# An antibody Fv against a bacterial HEAT repeat protein

The surface this antibody covers is made of neighbouring helices and short loops on a bacterial HEAT repeat domain-containing protein. The light chain variable domain (VL) lies mainly over the helices, and the heavy chain variable domain (VH) over the loops. All structures and changes in binding here are predicted; none is measured.

Target: MAMNLDLWIERLRHEDAMTCEEAYHGERPTGPDVLPRLIAELHTSPDGFTRGKFIELLGEMGDASVVPVLIRELNHPEHVARQWAVTALEQLGIPEGVAAATRHRALHPEDG

Starting design: VH: EVKLHQSGAELVNPGASVKISCKAPGYTFTDEYIEWVKQRPGHGLEWIGEIYPGNGFTNYNEKFKDKATFTADTSSNTAYMQLSSLTSDDSAVYYCAKDNFLYWGQGTTVTVSS VL: DIELTQSPSSMYASLGERVTITCKASQDIFSILNWFQQKPGKSPKTLIYHASKLNDGVPSRFSGSGSGQDYSLIISSLEFEDMGIYYCLQDVLLPVTFGGGTKLELK

A model of the two together, with the target as the first chain:
Amino acid sequence: MAMNLDLWIERLRHEDAMTCEEAYHGERPTGPDVLPRLIAELHTSPDGFTRGKFIELLGEMGDASVVPVLIRELNHPEHVARQWAVTALEQLGIPEGVAAATRHRALHPEDG
Amino acid sequence: EVKLHQSGAELVNPGASVKISCKAPGYTFTDEYIEWVKQRPGHGLEWIGEIYPGNGFTNYNEKFKDKATFTADTSSNTAYMQLSSLTSDDSAVYYCAKDNFLYWGQGTTVTVSS
Amino acid sequence: DIELTQSPSSMYASLGERVTITCKASQDIFSILNWFQQKPGKSPKTLIYHASKLNDGVPSRFSGSGSGQDYSLIISSLEFEDMGIYYCLQDVLLPVTFGGGTKLELK
């Protein structure tokens, strides 16, 4: 059937970069549990690099409901996560999110 | 498991300030936010804000941004919350929490004398 | 701010009874919801995180379910030590917000 959600997450977190890249670029799971799971994984990933992977995926999913979640990430202590949040908000293209990303770039050029 | 230890109860005068401490295990101190929560009897719980001890980043609830100030000392693995200009409305139990509220401190009772 | 509405506000239950407590969010919180217990004069103890995940050391009679805006805490067979107040909290959007609590008393 579709890619198993738990296995996909495990591979995205894998220490081997090839495994992670294959999971990211390969077949992705579908269904109503994917979005909540990605937000849960972001929520438990304090490391900016790992957190950034989940932020990037949320932006690619195209669901406008995550705009407030991504706006919160503009306040993350790790600059890598903030950079990905700006990119994800711009990619989604929702006016509130794009405005927040634009304001962030003006106030925090170091994240650009 | 994770043990958060808060400073003891405080009895203070109106208009004064108080500083509450929250000590966390050193191996996890810089890795997650320390959260601060206010509980008044019969009034429920309110989130005051959070600090990320690794770099001092803070988020404050707008309601408390002129009341509370967070600091952290990584050499002692201790987070602090200072409450200023105390009034009777500040009499409450204050908790710290860590790791997305998985672990809670034992609470610090602040009583502002009338 | 996200409002969390707990039901019921208080209840009586018998030992061995199945207990269900609900928490309704004013908007989607993506299953980022914790349940915690507080006994009189004690600090909170987190039971469930991310709507359905059991925290370490919590008895298996506790479980959580729900998604979107509607969440439930379930105690499969009530024990005497389960008396206290149960709260939900959401930690996905700032400010972090809490439910009003559900007081569980022995019948």

Numbering is sequential along each chain. Antibody residues are marked VH or VL, and unmarked residues belong to the target. Each mutant is built on, and compared with, the working design, the best so far.

## CDR-H2 and the light chain loops

VH F57N replaces a CDR-H2 ring that rests on N75 and P77. The mutant comes out far behind in the prediction. It has no reliable docked position, so the cause is uncertain.

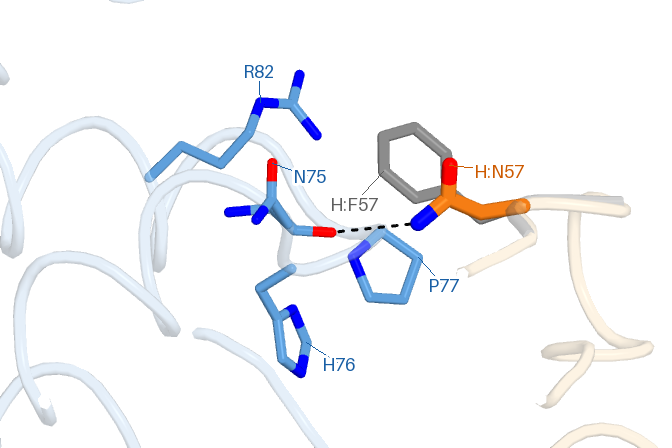
VH F57N near target N75, H76 and P77, with the old side chain gray, the new one orange and the target blue. Dashes in these pictures mark polar contacts in a single prediction; the text counts only contacts that most of the models share.

VH F57I changes the same ring, together with VL S31A in CDR-L1, where serine only grazes P36. This pair is much inferior by the score. The complex cannot be modelled with confidence, and neither substitution can be singled out.

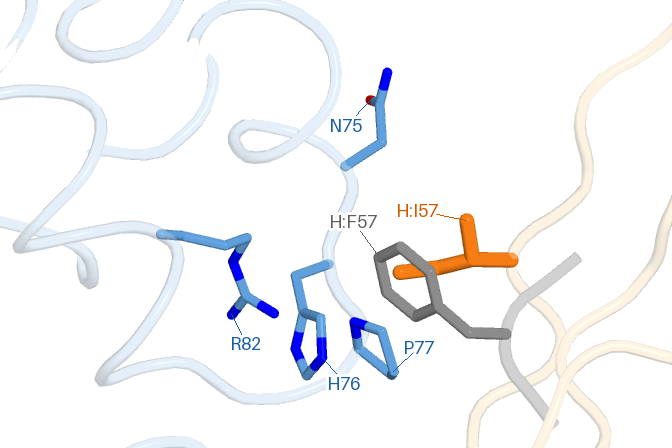
VH F57I beside target N75, H76 and P77.

VH Y52F removes a hydroxyl from a ring lying on P77, while VL L93I reshapes a CDR-L3 side chain touching P68 and V69. The mutant comes out ahead in the prediction and becomes the working design. VH F52 stays on P77, and VL I93 keeps only P68. Elsewhere, VH E50 gains a salt bridge to R72, VH N55 packs against P77 and VL F30 reaches V66, while VL V92 loses its backbone hydrogen bond to R72. Small shifts in fit may explain the gain, which belongs to the pair.

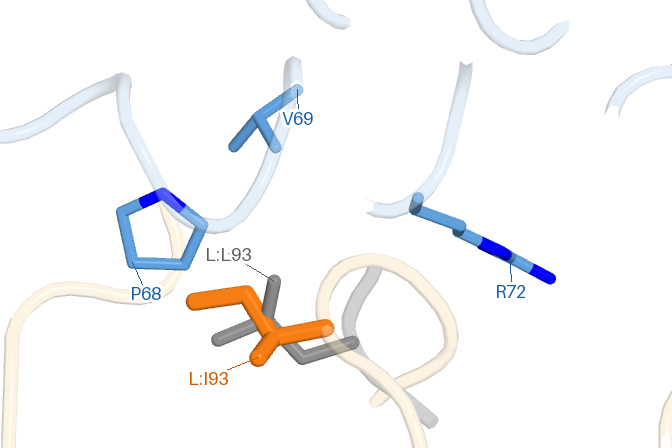
VL L93I with target P68, V69 and R72.

Next door, VL L94S shortens a leucine lying against R72. It is superior by the score and is carried forward. Serine still touches R72 and the VL V92 hydrogen bond returns, although the VH E50 salt bridge and VH N55 packing disappear. A small polar residue may suit the charged arginine better.

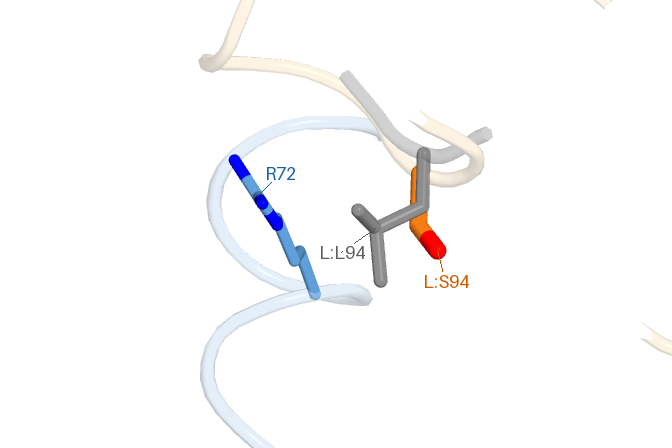
VL L94S beside target R72.

VL F30S and VL H50R come together. The CDR-L1 phenylalanine covers L35, I39, S65, V66 and V69, and the CDR-L2 histidine touches A40 and hydrogen-bonds to H43. In the prediction the mutant falls far behind, without a dependable pose. Lost hydrophobic cover, a poorly fitting arginine or both could be responsible.

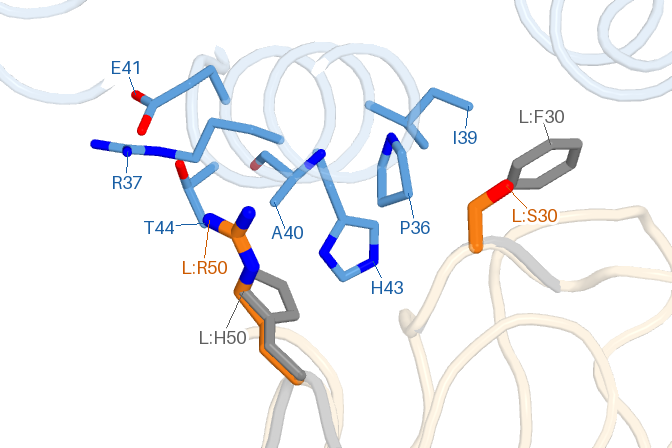
VL F30S and H50R overlaid on the working design's pose, near target P36, I39, A40 and H43.

## The heavy chain around P77 and H43

VH F57N now appears in the updated working design, where the ring touches N75, H76 and P77. This time the prediction is about level, and phenylalanine stays. Asparagine retains only P77. The substitutions adopted since its first test may have made the ring less necessary: the same change can behave differently in another background.

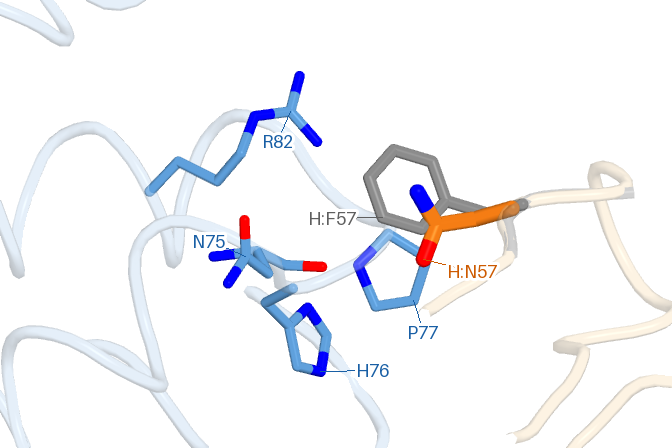
VH F57N with target N75, H76 and P77.

VH F57Y adds a hydroxyl to that ring. The score is essentially unchanged, and the substitution is not adopted. Tyrosine keeps the same three partners, so the hydroxyl seems to add little.

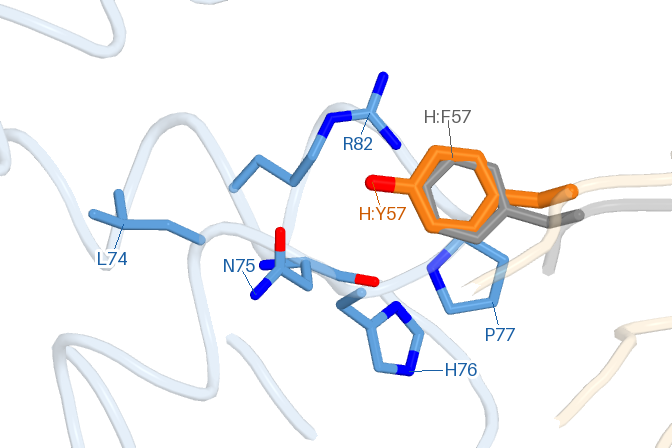
VH F57Y with target N75, H76 and P77.

In CDR-H3, VH N100G removes a side chain that lies against H43 and hydrogen-bonds to its backbone. The mutant is far inferior by the score. Glycine makes no lasting contact, and the VL V92 bond to R72 also goes. The asparagine probably anchors this loop, which glycine may also make more flexible.

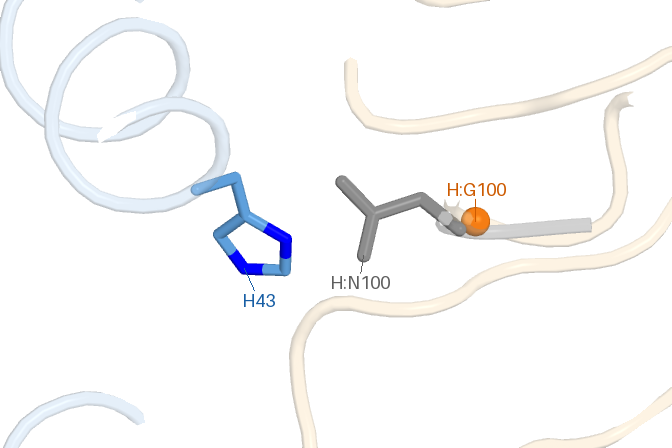
VH N100G beside target H43.

VH Y33L exchanges a CDR-H1 ring on P77 for an aliphatic side chain. The prediction puts it ahead, making it the working design. Leucine still meets P77, and VH N59 now touches N75. The smaller residue may let the heavy chain settle more snugly while keeping a nonpolar contact with proline.

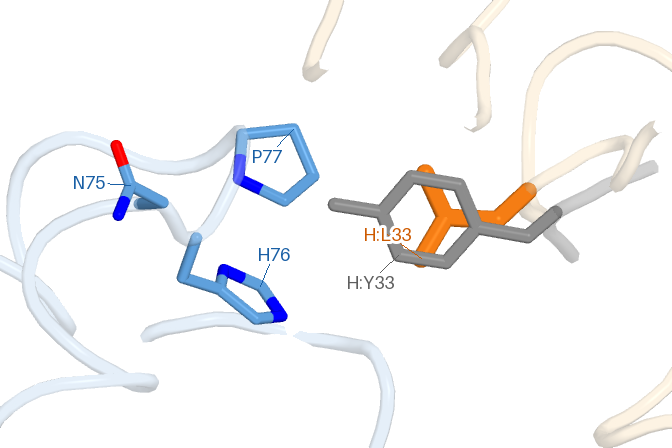
VH Y33L near target N75, H76 and P77.

VH L33I alters that leucine on P77, alongside VH F57L at the ring spanning N75 to P77. Together they come out far behind in the prediction. VH I33 has no stable contact and VH L57 keeps only P77; a VH E50 salt bridge and a VL S94 hydrogen bond to R72 do not compensate. Isoleucine, branched nearer the backbone, may miss the proline, but its effect is not isolated.

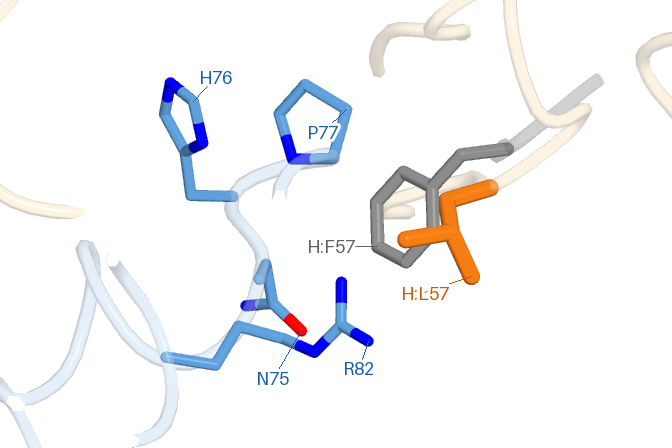
VH F57L with target N75, H76 and P77.

## The helical face and its heavy chain border

VL I32T puts a hydroxyl into a CDR-L1 position nestled against I39, A40 and H43. By the score it is greatly inferior. No convincing pose emerges, but a smaller, more polar residue plausibly fits this largely nonpolar patch poorly.

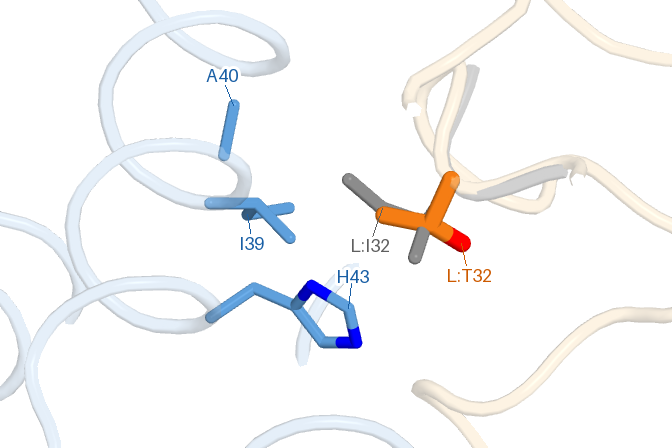
VL I32T overlaid on the working design's pose, with target I39, A40 and H43.

VL I32S changes the same isoleucine, paired with VH N59H at the CDR-H2 contact with N75. This mutant lands far behind in the prediction, with its placement uncertain. The threonine result suggests that losing isoleucine could suffice, leaving the histidine's effect unknown.

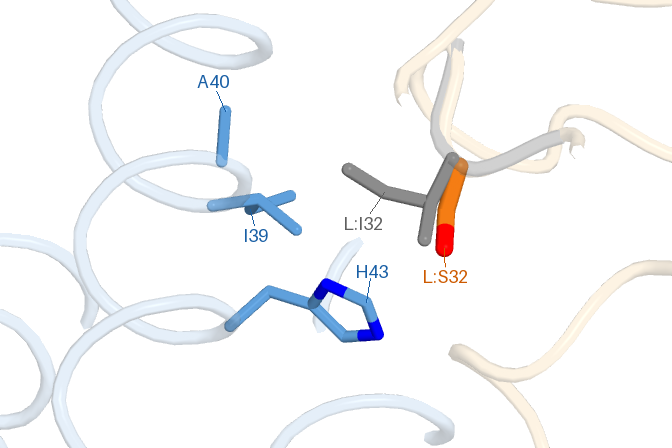
VL I32S overlaid on the working design's pose, with target I39, A40 and H43.

VL D91T replaces a CDR-L3 aspartate that packs against and hydrogen-bonds to H43 and forms a salt bridge with R72, while its backbone bonds to both. The mutant is inferior by a wide margin in the score. Threonine keeps only the backbone bond to R72, and VH N100 and VL H50 lose their bonds to H43. New contacts from VH E50 and VL S94 to R72, and from VL V92 to H43, fall short. The carboxylate appears to organize a polar network shared by both antibody chains.

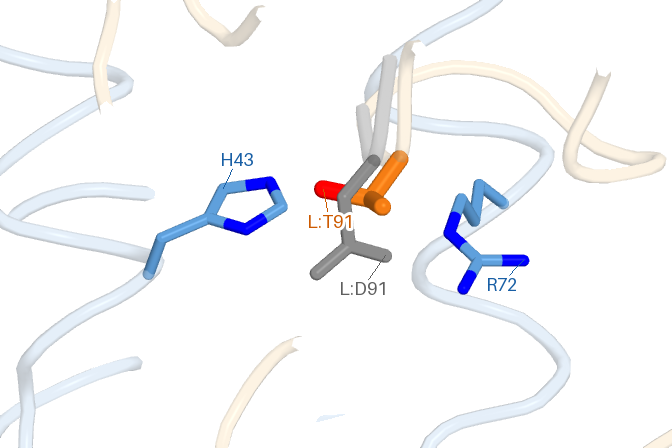
VL D91T with target H43 and R72.

VL F30K places a charge at the ring covering L35, I39, S65, V66 and V69, while VH F57Y revisits the contact with N75 to P77. The prediction leaves this mutant far behind, and its pose is unresolved. Since VH F57Y alone was neutral in an earlier background, lysine on the nonpolar patch is the likelier cause.

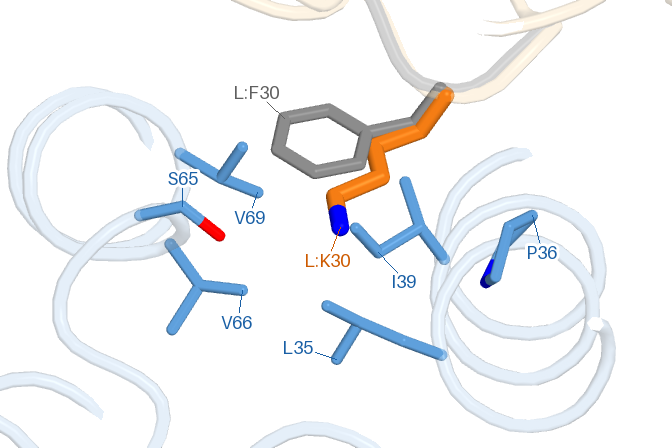
VL F30K overlaid on the working design's pose, near target L35, I39, V66 and V69.

In CDR-H2, VH N55Q lengthens a residue hydrogen-bonded to the backbone of P77, and VH N59I changes the one touching N75. The pair is inferior by the score. VH Q55 touches P77 without that bond, VH I59 stays on N75, and VH L33 loses P77, though VL S94 gains a hydrogen bond to R72. Glutamine may be too long for the bond, but either substitution could contribute.

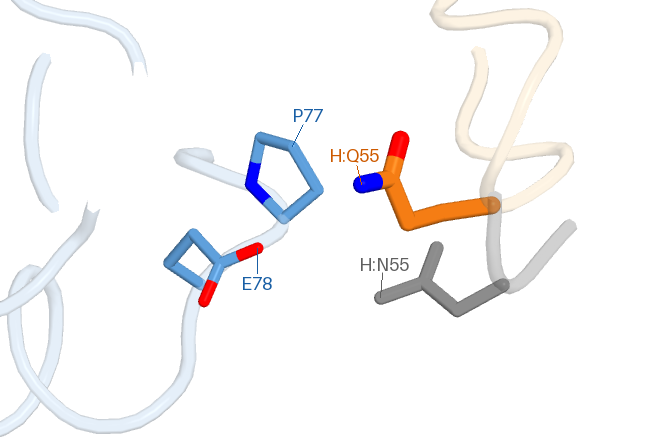
VH N55Q near target P77 and E78.

VL F30Q puts a neutral amide in place of the ring over L35, I39, S65, V66 and V69. It comes out far behind in the prediction, with no trustworthy pose. As with serine and lysine, a polar side chain probably cannot replace the broad hydrophobic cover.

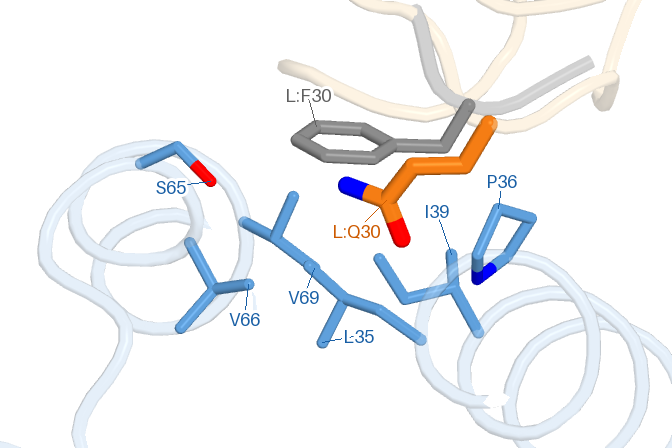
VL F30Q overlaid on the working design's pose, near target L35, I39, V66 and V69.

## The whole interface

The best design carries VH Y33L, VH Y52F, VL L93I and VL L94S. It comes out far ahead of the start in the prediction, with a confidently modelled interface.

Final design: VH: EVKLHQSGAELVNPGASVKISCKAPGYTFTDELIEWVKQRPGHGLEWIGEIFPGNGFTNYNEKFKDKATFTADTSSNTAYMQLSSLTSDDSAVYYCAKDNFLYWGQGTTVTVSS VL: DIELTQSPSSMYASLGERVTITCKASQDIFSILNWFQQKPGKSPKTLIYHASKLNDGVPSRFSGSGSGQDYSLIISSLEFEDMGIYYCLQDVISPVTFGGGTKLELK

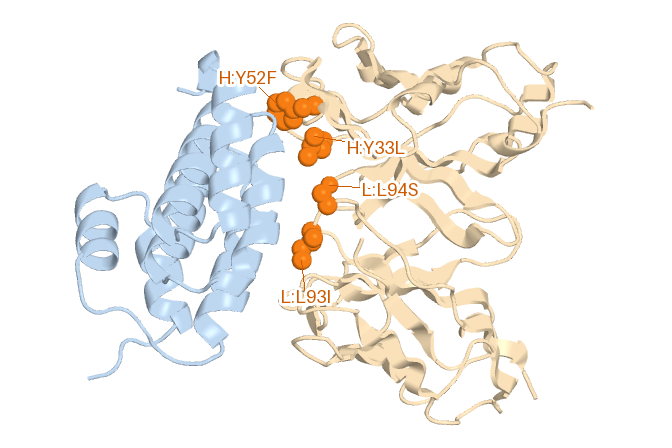
The final complex, with the target pale blue, the antibody pale orange and side chains that differ from the start as orange spheres.

On the helices, the predictions favor hydrophobic cover: phenylalanine at VL 30 and isoleucine at VL 32, with polar or charged replacements best avoided. Around H43 and R72, they favor keeping the polar network of VL D91, VH N100 and VL H50, although the histidine was never changed alone. Serine is preferred to leucine at VL 94, and extra contacts with R72 do not by themselves signal a better design.

At P77, the predictions favor leucine over tyrosine at VH 33, and keeping the short hydrogen-bonding asparagine at VH 55. VH F52 and VL I93 are supported only as a pair. VH 57 accepts tyrosine or asparagine in an improved background, but phenylalanine remains the safer choice.